Side-chain changes in an antibody Fv modelled against endoribonuclease YoeB

The starting design is an antibody Fv that sits on its target, endoribonuclease YoeB from the Terrabacteria group, almost entirely through its heavy-chain loops. All structures and outcomes described here are computed predictions for the binding interface, not measurements.

Target sequence: MKLVWHPDARDEYVGWQSGDRKVLKRINTLIRDIQRGDGGGIGKPELIEGDLSGWASRRITDEHRLVYRVTDSRGQIEILSCRHHYGDR

Starting design: VH: EVQLVESGAEVKKPGSSVKVSCKASGGSFRLVEISWVRQAPGQGLEWMGRIFPFRGTTRYAQKFQGRVTITADESTSTAYMELSSLRSEDTAVYYCARDSDDVFVFGMAYWGQGTTVTVSS VL: QSALTQPASVSGSLGQSVTISCTGTSSDVGNLNNLSWYQQHPGKAPNLMIYDSNRASGVSNRFSGSKSGNTASLTISGLQAEDEADYYCSSVTSSSGSVFGGGTKLTVL

Numbering is sequential along each chain. In CDR-H1, heavy-chain Arg30 hydrogen-bonds to the backbone of target Tyr86, Leu31 rests on target Leu52, and Glu33 hydrogen-bonds to target His6. In CDR-H2, heavy-chain Phe52 and Phe54 together cover target His6, Leu52, Leu80, Ser81 and Tyr86, while heavy-chain Arg55, Thr57 and Arg59 meet an acidic target helix bearing Asp8, Asp11 and Glu12. In CDR-H3, heavy-chain Asp102 pairs with target Arg69 and Arg74, and heavy-chain Val103 and Phe104 lie against target Trp55. Light-chain Ser96 touches target Pro7. Each candidate is made from, and compared with, the best design so far, called the incumbent.

Heavy-chain Leu31Lys + Phe52Leu gives a large predicted loss. In the incumbent, the leucine touches target Leu52 and the phenylalanine lies against target His6 and Leu80. The candidate cannot be placed reliably on the target. A charge beside a nonpolar patch and the removal of a ring are both plausible causes, which this pairing cannot separate.

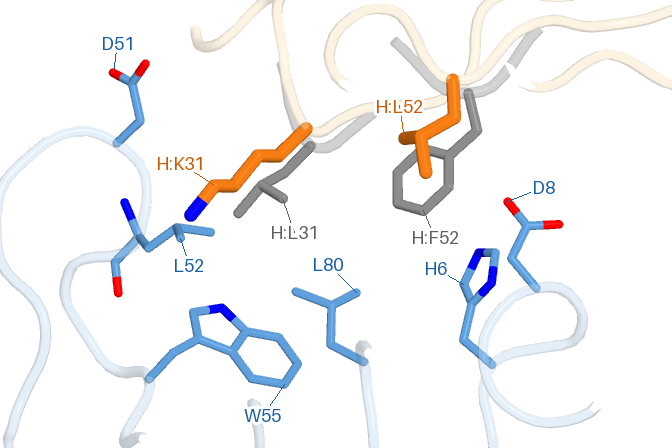
Heavy-chain Leu31Lys + Phe52Leu is laid onto the incumbent's pose near target His6, Leu52 and Leu80, with old side chains gray, new ones orange and target residues blue. Here and below, any dashes link polar atoms that lie close in one sampled model; the discussion ignores those that don't recur across predictions.

Heavy-chain Leu31Asn is predicted to weaken binding greatly. No dependable pose emerges. Asparagine is close to leucine in size but polar, which suggests that the contact with target Leu52 relies on a hydrophobic partner.

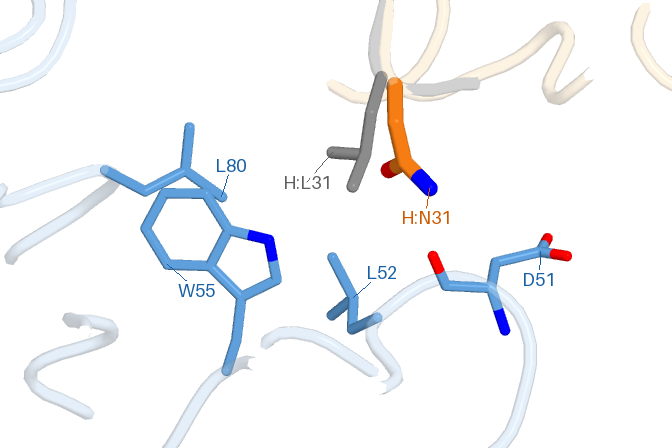
Heavy-chain Leu31Asn is overlaid on the incumbent's pose beside target Asp51, Leu52, Trp55 and Leu80.

For heavy-chain Phe52Leu alone, the predicted effect is strongly negative. The Fv's placement becomes uncertain, so leucine apparently cannot replace the broad ring against target His6 and Leu80. This change could account for the earlier paired loss by itself, leaving the effect of Leu31Lys unknown.

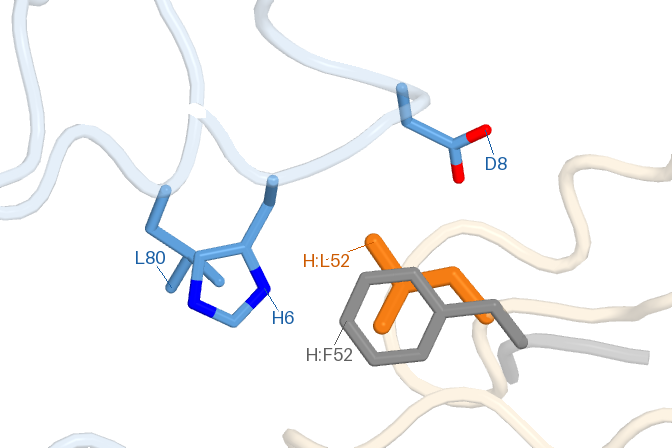
Heavy-chain Phe52Leu is shown with target His6, Asp8 and Leu80.

Heavy-chain Phe52Tyr + Arg55Ile is predicted to be severely damaging. The incumbent's arginine forms a salt bridge with target Glu12, hydrogen-bonds to the backbone of target Arg83 and leans on target His84. Isoleucine can make neither polar interaction, and tyrosine adds a hydroxyl to a ring already packed against the target. The candidate has no trustworthy pose, and either change may be responsible.

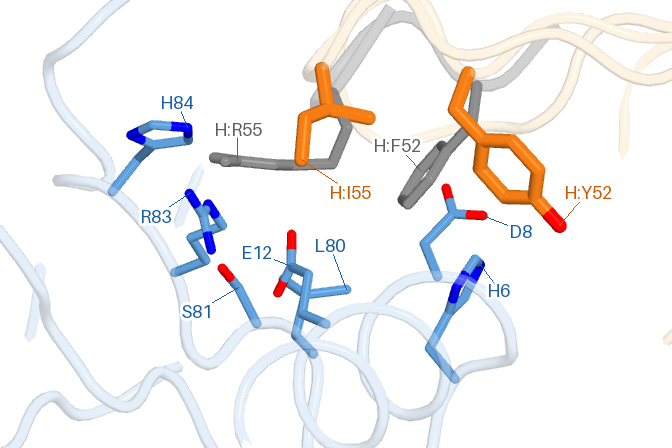
Heavy-chain Phe52Tyr + Arg55Ile is laid onto the incumbent's pose near target His6, Glu12, Leu80, Arg83 and His84.

Heavy-chain Phe54Trp + Arg55Lys brings a predicted gain, and this candidate becomes the incumbent. Tryptophan covers target Leu52, Leu80, Ser81 and Tyr86, as phenylalanine does. Lysine keeps the salt bridge to target Glu12 and trades the contacts with target Arg83 and His84 for a hydrogen bond to target Ser81. Elsewhere, heavy-chain Phe104 reaches target Ile79 and Leu80, while heavy-chain Arg30 loses its bond to target Tyr86. A larger ring with the neighbouring positive charge preserved may explain the gain, but neither change can be credited alone.

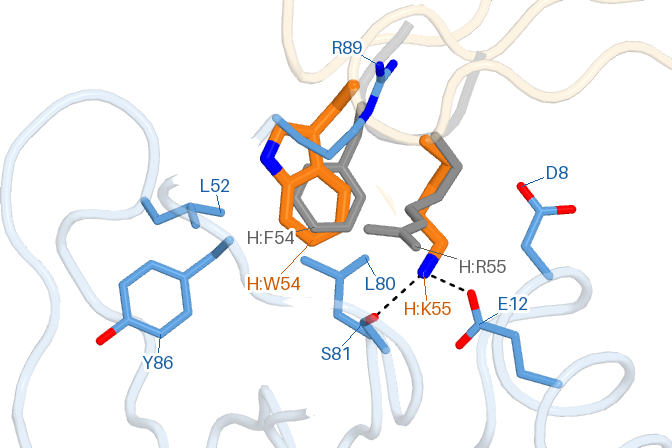
Heavy-chain Phe54Trp + Arg55Lys is shown among target Glu12, Leu52, Leu80, Ser81 and Tyr86.

Heavy-chain Trp54Tyr is predicted to destabilize the complex markedly. Tyrosine still meets target Leu52 and Leu80 but no longer engages target Ser81 or Tyr86. Since the smaller phenylalanine makes those contacts in the starting design, size alone is an unlikely explanation, and the hydroxyl may suit this site poorly.

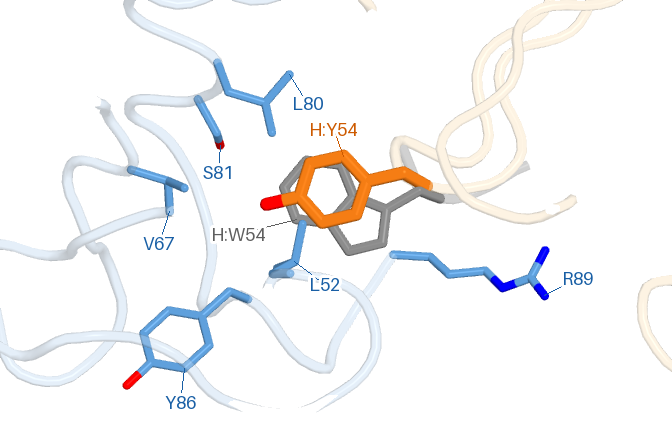
Heavy-chain Trp54Tyr appears beside target Leu52, Leu80, Ser81 and Tyr86.

With heavy-chain Phe104Asp, the predicted loss is large. The incumbent's ring nestles among target Val4, Trp5, His6, Trp55, Glu78, Ile79 and Leu80, whereas the candidate finds no reliable position. Aspartate probably leaves this largely nonpolar site unfilled while bringing a negative charge close to target Glu78.

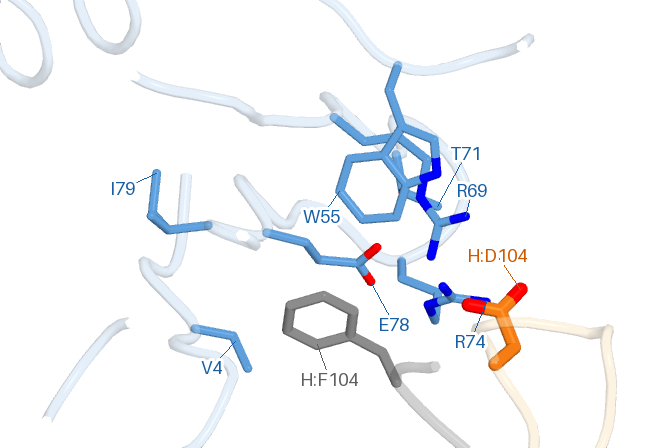
Heavy-chain Phe104Asp is overlaid on the incumbent's pose near target Val4, Trp55, Glu78 and Ile79.

Heavy-chain Asp99Asn is predicted to strengthen binding and is carried forward. Neither side chain at this CDR-H3 position makes a steady contact with the target, so the effect appears indirect. Heavy-chain Arg50 gains a salt bridge to target Asp8, and heavy-chain Glu33 no longer sits close to that like charge. Light-chain Ser96 returns to target Pro7, although heavy-chain Asp102 draws near the acidic target Glu78. Removing a negative charge may help the Fv settle against the acidic helix.

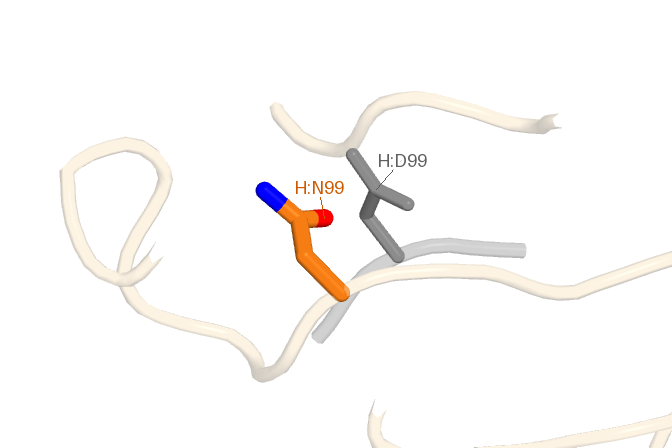
Heavy-chain Asp99Asn is shown with no target residue close enough to be drawn.

The predicted effect of heavy-chain Phe104Leu is negative. Leucine retains target His6 and Glu78 but gives up target Val4, Trp5, Trp55, Ile79 and Leu80, though heavy-chain Val103 picks up the contact with Leu80. The loss is milder than with aspartate, suggesting that hydrophobicity helps here but that filling the site takes something as broad as the ring.

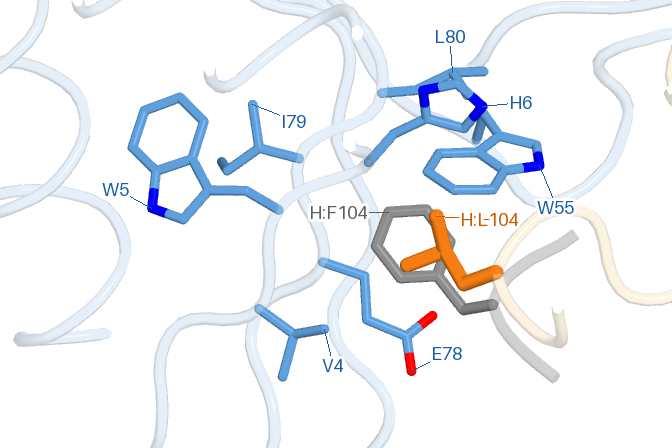
Heavy-chain Phe104Leu is shown among target Val4, Trp5, His6, Trp55, Glu78, Ile79 and Leu80.

Heavy-chain Trp54Asn is predicted to weaken binding sharply. The modelled complex has no convincing arrangement. A small amide presumably cannot cover target Leu52, Leu80 and Tyr86 as the indole ring does.

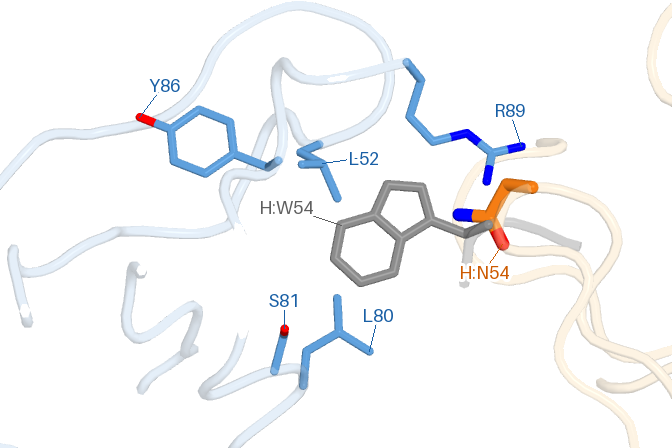
Heavy-chain Trp54Asn is laid onto the incumbent's pose beside target Leu52, Leu80, Ser81 and Tyr86.

Heavy-chain Asp102Thr yields a predicted loss. Aspartate forms salt bridges with target Arg69 and Arg74, which the neutral threonine only grazes. Heavy-chain Val103 also shifts from target Trp55 to target His6, and light-chain Ser96 loses a hydrogen bond to target Asp11. The lost interactions seem to outweigh any relief from repulsion by target Glu78.

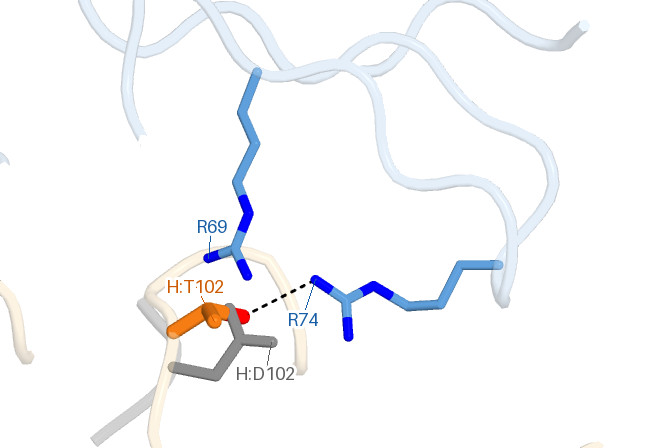
Heavy-chain Asp102Thr appears with target Arg69 and Arg74.

Heavy-chain Phe52Leu + Lys55Phe + Val103Ile is predicted to be highly damaging. The candidate, which cannot be positioned with confidence, lacks both the ring against target His6 and Leu80 and the lysine that engages target Asp8, Glu12 and Ser81. It also enlarges the side chain next to target Trp55. Phe52Leu is a likely contributor given its earlier result, but the share of each change is unresolved.

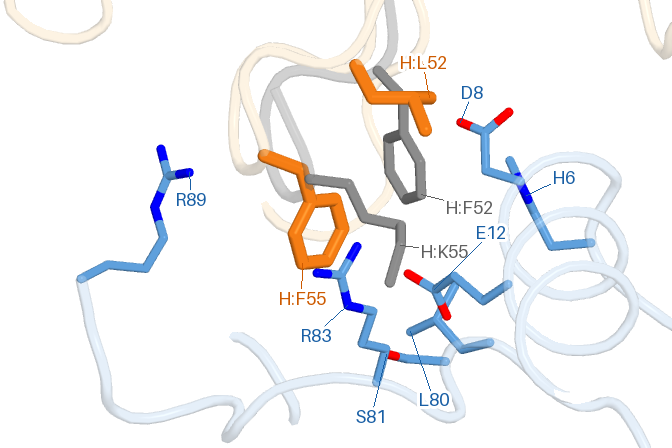
Heavy-chain Phe52Leu and Lys55Phe are overlaid on the incumbent's pose near target His6, Asp8, Glu12, Leu80 and Ser81.

A large predicted loss follows from heavy-chain Trp54Asp. The incumbent's tryptophan spans target Leu52, Leu80, Ser81 and Tyr86, whereas the candidate settles into no dependable pose. Aspartate is probably too small and too polar for this mostly hydrophobic patch, in keeping with the result for asparagine.

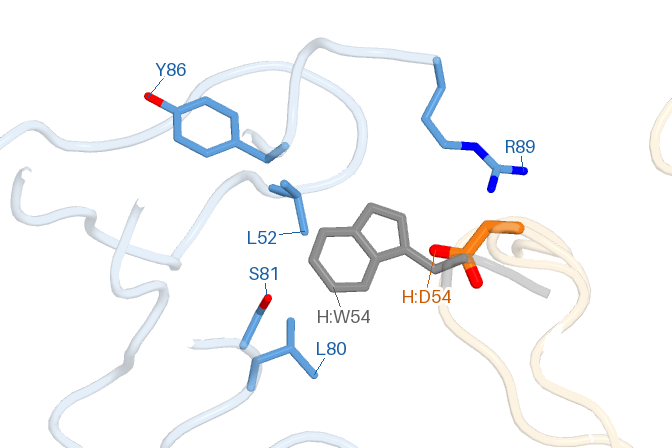
Heavy-chain Trp54Asp is laid onto the incumbent's pose near target Leu52, Leu80, Ser81, Tyr86 and Arg89.

Heavy-chain Arg30Leu + heavy-chain Glu33Ile + light-chain Val92Tyr is predicted to stabilize the complex, and all three changes pass into the incumbent. The leucine gives up a salt bridge with target Asp51 but stays against that residue, and removes a positive charge near target Arg89. The isoleucine exchanges a hydrogen bond to target His6 for packing against target His6 and Pro7. The tyrosine rests on and hydrogen-bonds to target Asp11, where valine has no lasting contact.

Neighbouring contacts shift too. The backbone of heavy-chain Leu31 bonds to target His6, heavy-chain Arg50 adds a salt bridge to target Asp11, and heavy-chain Phe52 trades target Leu80 for target Asp8. Heavy-chain Trp54 leaves target Ser81, and heavy-chain Arg59 loses its bridge to target Asp8. A closer fit around the helix may underlie the gain, which cannot be assigned to any single change.

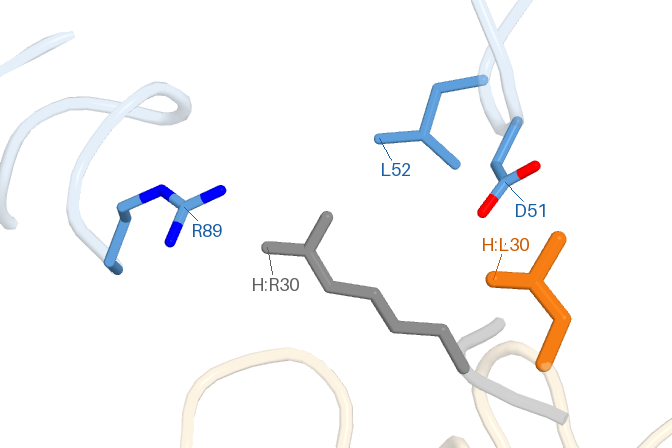
Heavy-chain Arg30Leu is shown with target Asp51, Leu52 and Arg89.

Heavy-chain Val103Ile is predicted to be tolerated, with essentially no net effect, so the incumbent keeps valine. Valine by now only brushes target His6 and Pro7. Isoleucine sits more firmly on target His6, and heavy-chain Leu31 gains contact with target Trp55, but the added packing brings no evident benefit.

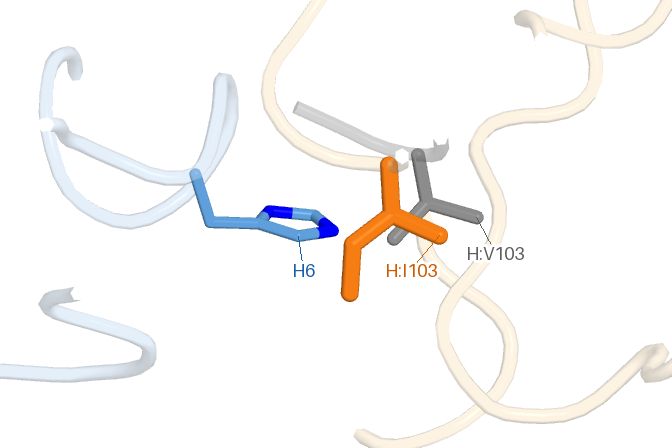
Heavy-chain Val103Ile appears beside target His6.

The best design overall carries heavy-chain Arg30Leu + Glu33Ile + Phe54Trp + Arg55Lys + Asp99Asn and light-chain Val92Tyr. It shows a large predicted gain over the starting design, and its interface is modelled with confidence.

Final design: VH: EVQLVESGAEVKKPGSSVKVSCKASGGSFLLVIISWVRQAPGQGLEWMGRIFPWKGTTRYAQKFQGRVTITADESTSTAYMELSSLRSEDTAVYYCARNSDDVFVFGMAYWGQGTTVTVSS VL: QSALTQPASVSGSLGQSVTISCTGTSSDVGNLNNLSWYQQHPGKAPNLMIYDSNRASGVSNRFSGSKSGNTASLTISGLQAEDEADYYCSSYTSSSGSVFGGGTKLTVL

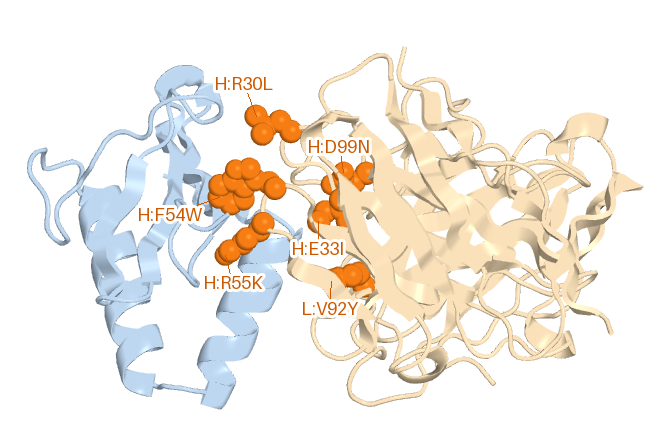
The whole final complex is shown with the target pale blue, the Fv pale orange and the side chains that differ from the start as orange spheres.

Against YoeB, the predictions favor an aromatic and hydrophobic core on the heavy chain. Phe104 fills the site around target Val4, Trp5 and Trp55, Phe52 lies on target His6, and Trp54 and Leu31 cover target Leu52 and Leu80. Along the target's acidic helix, they favor positive charges and hydrogen-bond donors, supplied by heavy-chain Arg50, Lys55, Thr57 and Arg59 and by light-chain Tyr92 and Ser94. Neutral asparagine is preferred to aspartate at heavy-chain position 99. Nonpolar residues at heavy-chain positions 30 and 33 are supported only jointly with the light-chain tyrosine, and heavy-chain position 103 accepts valine or isoleucine.

On the heavy chain, the predictions argue against asparagine at position 31, leucine in place of the rings at 52 and 104, aspartate at 104, and tyrosine, asparagine or aspartate at 54. Keeping a positive charge at 55 looks prudent, although its removal is tested only alongside other changes. Aspartate is favored over threonine at 102, even though its salt bridges to the target's arginines are not among the final design's steady contacts.